# Reshaping a nanobody against a demethylase

The target is a demethylase, possibly a single domain of it: MLEIDNNKEFKILRLNKQEILKIGGCGICDSCNKALSNDGFMICVLFSCYCEKCYQEWYKVAINHEEDREIEKDVYENIKSKIKT

The starting nanobody, numbered sequentially rather than by an antibody scheme: QVQLVESGGGLVQAGGSLRLSCAASGFTSNLKIMAWFRRAPGKEREFVAAIKLRYAATFYTDSVKGRFTISRDHAKNTVSLQMNSLRPEDTAVYYCAASSSGSPSALPRGEGYWGQGTRVTVSA

All structures and binding effects here were computed, not measured, and may be mistaken.

## 1. G102V and R109Y

Both swaps fell in the nanobody's CDR3 loop. Gly102 grazed target Leu46, Phe47 and Ser48, while Arg109 rested against target His65 and formed salt bridges with Glu67 and Asp68.

The mutant came out far behind in the prediction, so the starting design remained the template. No reliable pose emerged. Tyrosine cannot replace arginine's charge, and valine may have crowded the loop.

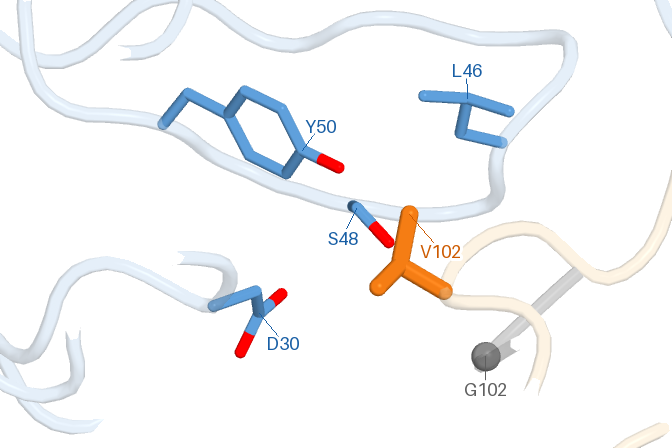
G102V overlaid on the template's pose, with the old residue gray, the new one orange and target Asp30, Leu46, Ser48 and Tyr50 blue. Throughout, dashed lines are the polar contacts of just the one model drawn; the text counts only contacts that most of the models share.

## 2. A57W and R109K

In CDR2, Ala57 lay against target Gly24. It became tryptophan, while the salt-bridging Arg109 became lysine.

The pair was predicted to diminish binding sharply, and the binder could not be placed with confidence. Tryptophan may have been too bulky so near the target backbone, or lysine, though positive, may have lacked arginine's reach.

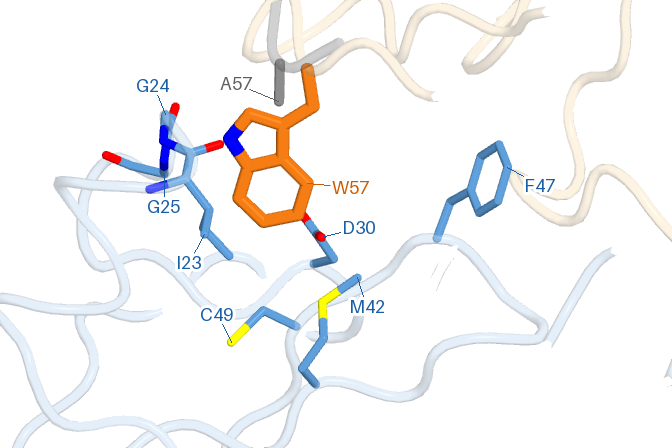
A57W beside target Ile23, Gly24 and Gly25.

## 3. Y55R, T58N, P104M and R109Y

In CDR2, Tyr55 touched target Gly25 and Cys26 and hydrogen-bonded to Asp30, and the Thr58 backbone bonded to target Lys82. In CDR3, Pro104 met target Phe47 and Ile71, and Arg109 held the acidic pair.

This mutant fell far behind in the prediction, with no dependable pose. Losing Arg109 was again a plausible cause, though any of the swaps could have contributed.

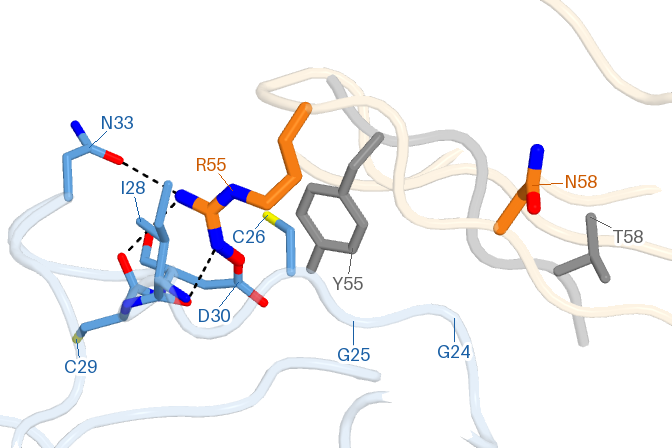
Y55R and T58N with target Gly25, Cys26 and Asp30.

## 4. R54F, Y55M and R109T

CDR2's Arg54, which hydrogen-bonded to target Asn33, was replaced along with Tyr55 and Arg109.

Predicted binding was greatly diminished, and the new contacts could not be established. Removing both arginines probably made the binder a poorer match for a site carrying Asp30, Glu67 and Asp68.

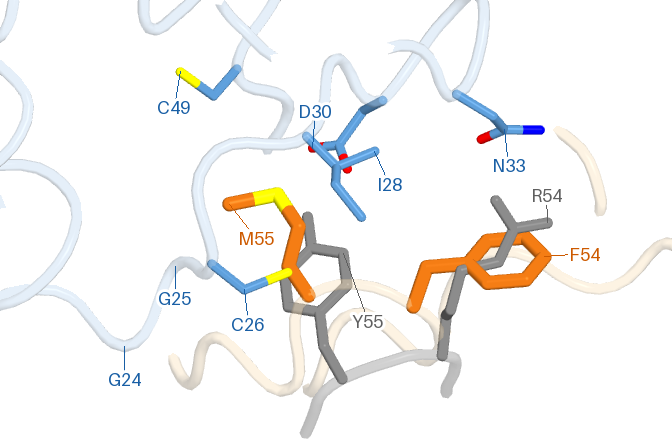
R54F and Y55M near target Cys26, Asp30 and Asn33.

## 5. A50Y, K52L, G102I and R109Y

In CDR2, Ala50 touched target Phe47, while Lys52 formed a salt bridge with target Asp30 and hydrogen bonds to Ser48 and the Phe47 backbone. CDR3's Gly102 and Arg109 changed too.

The prediction put this mutant far behind and offered no trustworthy pose. Leucine's side chain can make none of lysine's polar bonds, and enlarging positions 50 and 102 may have added clashes.

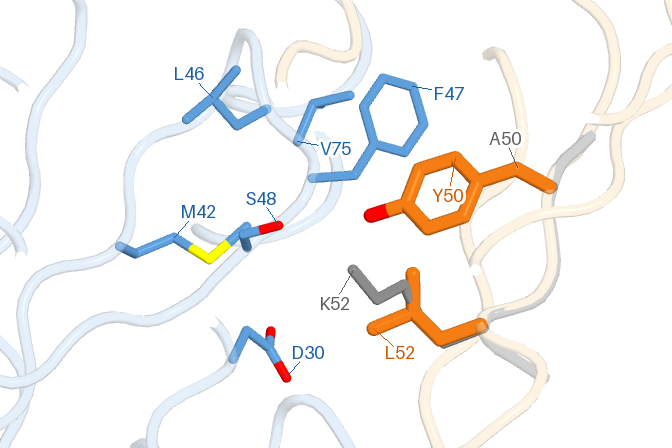
K52L and A50Y overlaid on the template's pose, near target Asp30, Phe47 and Ser48.

## 6. G102T and R109N

Neutral polar residues replaced Gly102, which skimmed target Leu46 through Ser48, and Arg109, the partner of target Glu67 and Asp68.

These swaps were predicted to diminish binding severely, leaving the pose uncertain. Asparagine is short and uncharged, and threonine branches close to the backbone as valine does, so the likely problems of mutant 1 persisted.

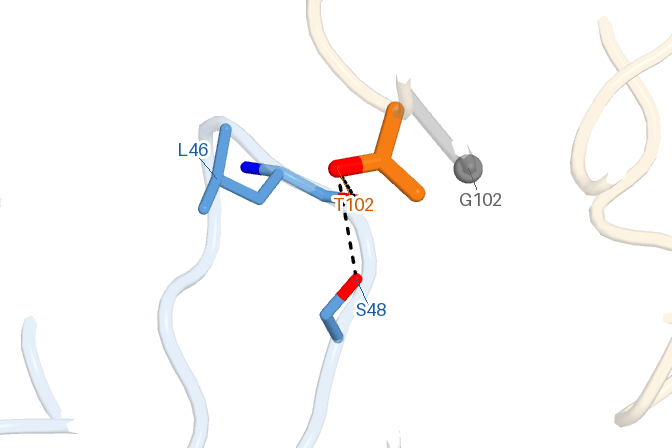
G102T beside target Leu46 and Ser48.

## 7. N30S, A56D and S103L

Neither Asn30 in CDR1 nor Ala56 in CDR2 touched the target consistently. CDR3's Ser103 hydrogen-bonded to the backbone of target Val45 and lay against Leu46.

The mutant landed far behind in the prediction, without a credible pose. Leucine may have fitted poorly in place of a small hydroxyl side chain, or the added negative charge may have been unwelcome.

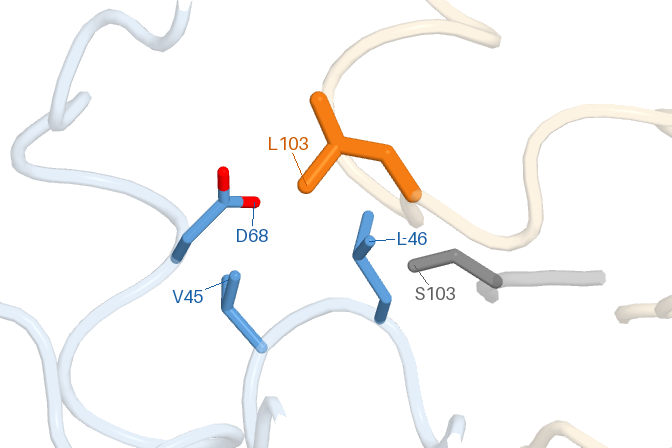
S103L with target Val45, Leu46 and Asp68.

## 8. I33L and F59I

CDR1's Ile33 touched target Phe47. CDR2's Phe59 sat on a hydrophobic patch formed by target Met42, Phe47, Val75 and Ile79.

This mutant came out ahead in the prediction and became the template. Leu33 still met target Phe47, and Ile59 touched target Phe47, Val75 and Asn78. Binder Thr58 added a side-chain bond to target Lys82, and Lys52 traded its salt bridge for packing against target Phe47, which lost touch with binder Ala50 and the binder's own Phe47. Repacking around that target ring may have helped, but neither swap was tested alone.

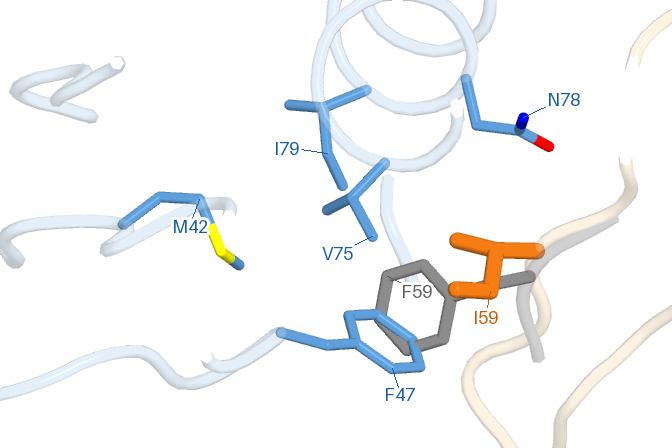
F59I among target Met42, Phe47, Val75, Asn78 and Ile79.

## 9. Y55F and T58A

Binder Tyr55 now covered target Gly24 through Cys26 and bonded to Asp30. Thr58 held target Lys82 through both backbone and side chain.

The swaps were predicted to diminish binding and were dropped. Phe55 kept only target Cys26, Ala58 merely brushed Asn78 and Lys82, and binder Ala57 left target Gly24. This loosening of CDR2 probably outweighed a new contact between binder Ser105 and target Val45.

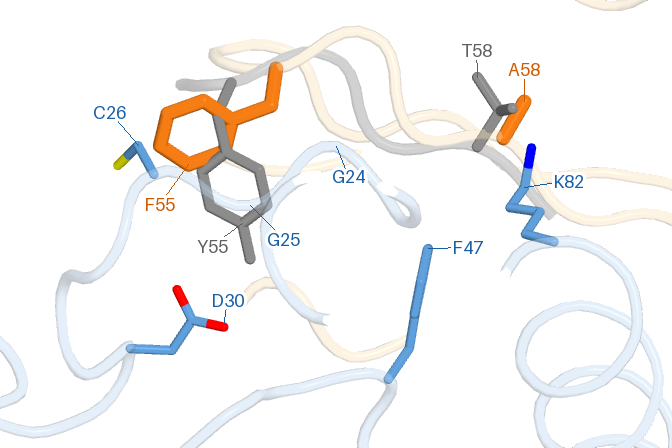
Y55F and T58A with target Cys26, Asp30 and Lys82.

## 10. Y55G, I59F, S101K and G112A

Binder Tyr55, lying along the target's Gly24 loop, became glycine, and Ile59, on the hydrophobic patch, reverted to phenylalanine. CDR3's Ser101 and Gly112 had no lasting target contacts.

Together the swaps were predicted to boost binding, and all entered the template. Phe59 regained target Ile79, Gly55 only skirted Gly24 and Cys26, and Lys101 and Ala112 stayed unengaged. Binder Lys32 bonded to the target Asp30 backbone, and binder Phe47 and Ala50 returned to target Phe47, although Pro104 lost target Ile71. Tyr55 was evidently dispensable here, perhaps because fuller hydrophobic packing compensated.

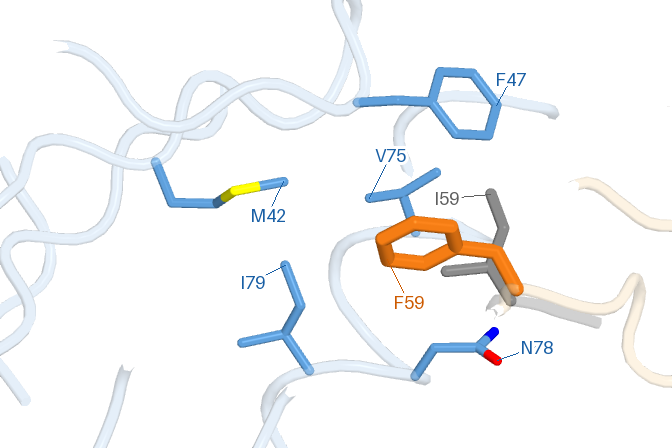
I59F among target Met42, Phe47, Val75, Asn78 and Ile79.

## 11. K32Y, R54V, T58N and P104L

CDR1's Lys32 bonded to the target Asp30 backbone, Arg54 engaged target Cys26, Ile28 and Asn33, and the Thr58 backbone held target Lys82. Pro104 no longer had a stable partner.

In the prediction, the mutant trailed far behind the template. No pose was convincing, but stripping the long, positive side chains from positions 32 and 54 plausibly released the target's Asp30 loop.

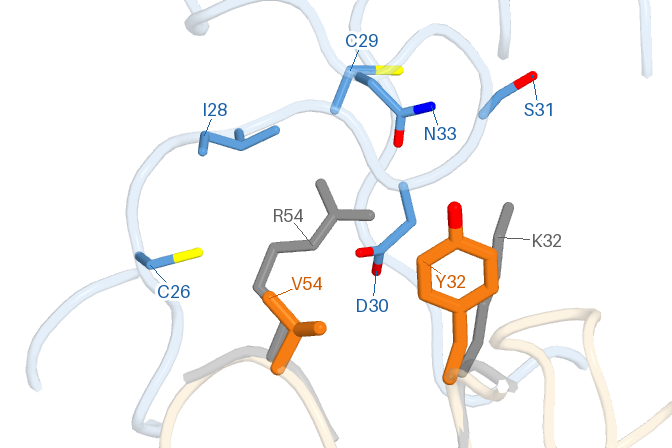
R54V and K32Y overlaid on the template's pose, near target Cys26, Ile28, Asp30 and Asn33.

## 12. K32L, A57T and R109A

Binder Ala57 nestled against target Gly24, their backbones hydrogen-bonded. Lys32 and Arg109 still held the target's Asp30 backbone and acidic pair, respectively.

The combination greatly diminished predicted binding, and its placement was unresolved. Besides the loss of both charges, a branched threonine may have hindered the close approach of the backbones.

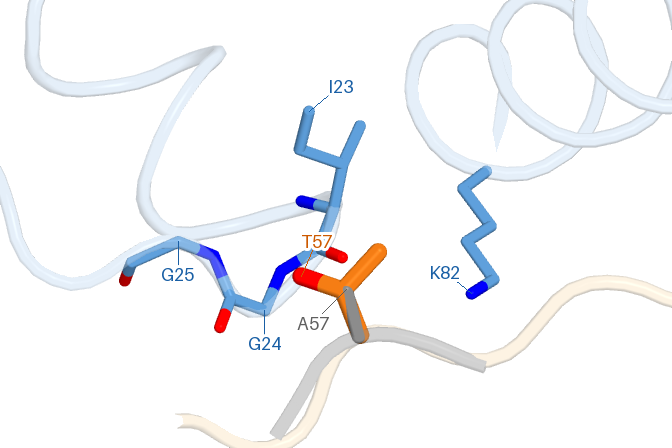
A57T overlaid on the template's pose, beside target Ile23, Gly24, Gly25 and Lys82.

## 13. L33H and S105Y

Binder Leu33 leaned on target Phe47, and CDR3's Ser105 hydrogen-bonded to target Asp68.

This mutant finished far behind in the prediction. His33 still touched target Phe47, but Tyr105 found no regular partner. Tyrosine probably carried its hydroxyl too far out to replace serine's, though the more polar histidine may also have contributed.

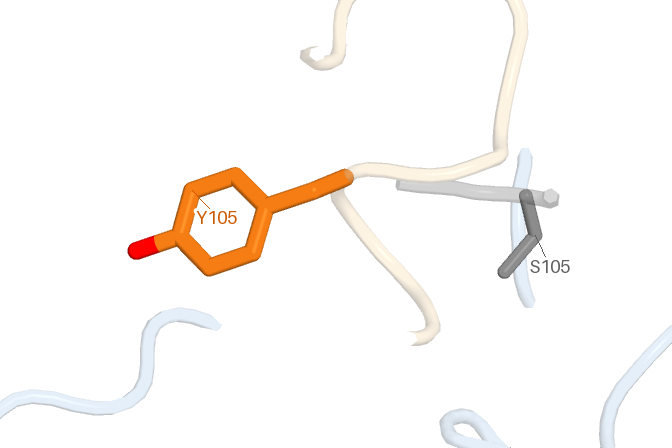
S105Y, with the template overlaid on the mutant's pose and no target residue near enough to draw.

## 14. L33Y, G55S, A57N and R109L

Binder Leu33 met target Phe47, Gly55 and Ala57 bordered target Gly24, and Arg109 spanned target His65, Glu67 and Asp68.

Binding was predicted to diminish steeply, with no reliable structure to inspect. Leucine could mimic arginine's hydrocarbon stem but not its charged tip. Lost salt bridges were therefore a likely factor, inseparable from the enlargement of the other positions.

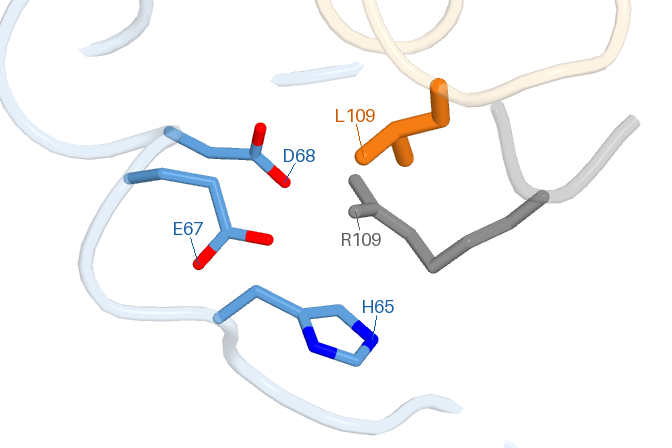
R109L overlaid on the template's pose, facing target His65, Glu67 and Asp68.

## 15. L33K, K52R, F59L and G102S

All four binder positions bordered target Phe47, Gly102 only lightly. Lys52 also bonded to target Asp30 and Ser48, and Phe59 reached target Val75, Asn78 and Ile79.

The mutant came out far behind in the prediction, and its pose shifted. Lys33 bonded to the target Leu46 backbone and Ser102 to target Tyr50. Arg52 kept the salt bridge but lost lysine's other bonds, Leu59 lost target Ile79, and framework Phe37 and Phe47 shed contacts. The new bonds apparently could not repay the disturbed packing.

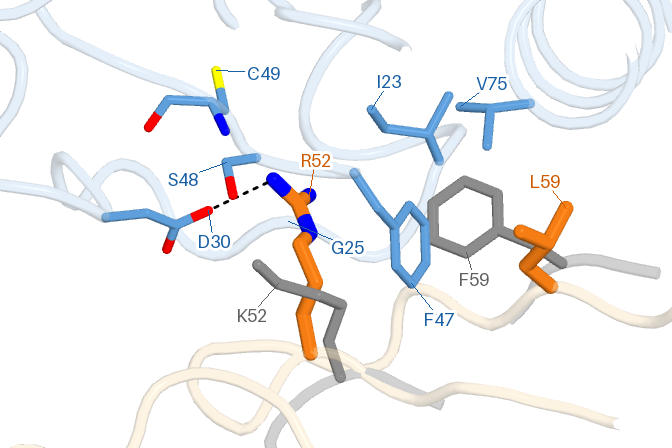
F59L and K52R with target Asp30, Phe47, Ser48 and Val75.

## 16. K52L, A57Q, T58E and S105T

These swaps replaced binder residues bonded to target Asp30 (Lys52), Gly24 (Ala57), Lys82 (Thr58) and Asp68 (Ser105).

They were predicted to diminish binding heavily, and no clear pose resulted. As in mutant 5, leucine at 52 could not supply lysine's polar bonds, a reasonable but unproven explanation.

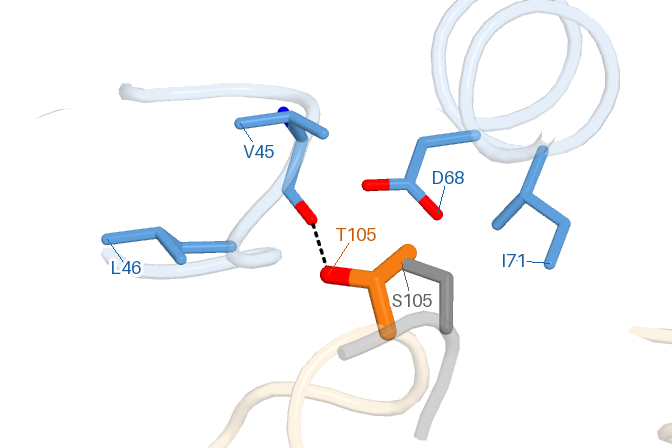
S105T near target Val45, Leu46, Asp68 and Ile71.

## 17. S29L, P104F and A106P

CDR1's Ser29 and CDR3's Pro104 lacked persistent target contacts, and Ala106 only grazed target Asp68.

The prediction placed this mutant ahead, making it the template. Phe104 reached target Phe47, Pro106 met target His65, and the backbone of binder Leu107 bonded to target Asp68. Leu29 remained unengaged, and binder Lys32 lost its hydrogen bond. Added aromatic packing and a loop reshaped by proline may both have helped, though no swap was isolated.

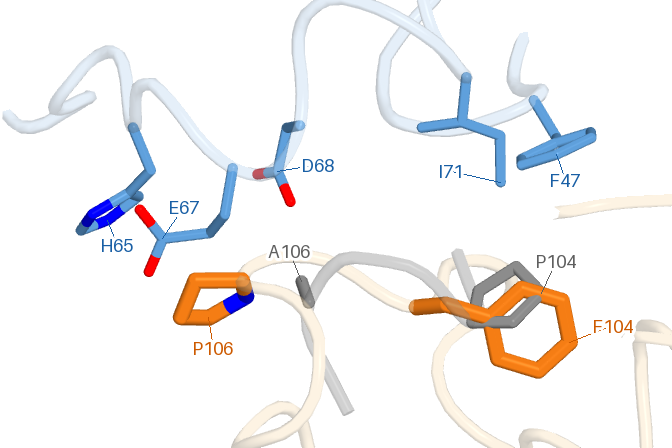
A106P and P104F with target Phe47, His65, Asp68 and Ile71.

## What this target wants from a binder

Mutant 17 was the best design, far ahead of the start in the prediction. It carried S29L, I33L, Y55G, S101K, P104F, A106P and G112A.

Its sequence: QVQLVESGGGLVQAGGSLRLSCAASGFTLNLKLMAWFRRAPGKEREFVAAIKLRGAATFYTDSVKGRFTISRDHAKNTVSLQMNSLRPEDTAVYYCAASSKGSFSPLPRGEAYWGQGTRVTVSA

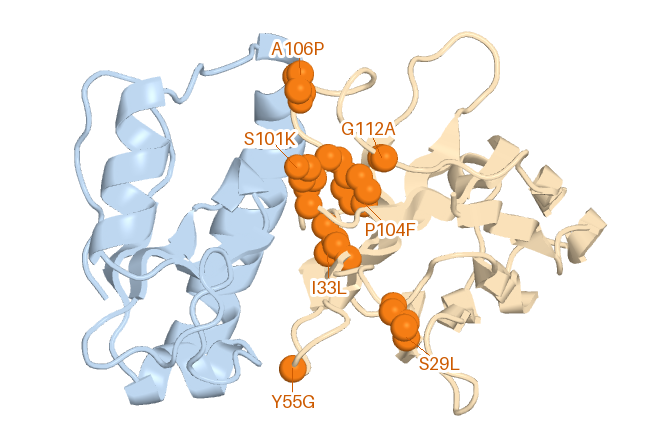
The final complex, with the target pale blue, the binder pale orange and side chains differing from the start as orange spheres.

The predictions favor a hydrophobic collar around target Phe47, supplied by binder Leu33, Phe47, Ala50, Phe59 and Phe104. Phe59 also covered target Met42, Val75 and Ile79, although isoleucine was tolerated there, while binder Phe37 and Leu107 covered target Ile71.

Around this core, they favor positive Lys52 and Arg54 facing target Asp30, small residues at 56 and 57 beside target Gly24, and a compact hydrogen-bond donor, Ser105, at target Asp68. Binder Thr58, Tyr60 and Thr61 bonded along the target helix at Lys82, Asn78 and Asp74. Positions 29, 101 and 112 showed no direct role.

Arg109 seems worth keeping, since every mutant lacking it fell far behind in the prediction, but it was never changed alone and was absent from the final contacts. Because swaps always came in groups, the other warnings are also tentative: the predictions disfavor enlarging Ala57, Gly102, Ser103 or Ser105, replacing Thr58, putting polar groups at 33, and removing the positive charges that face target Asp30.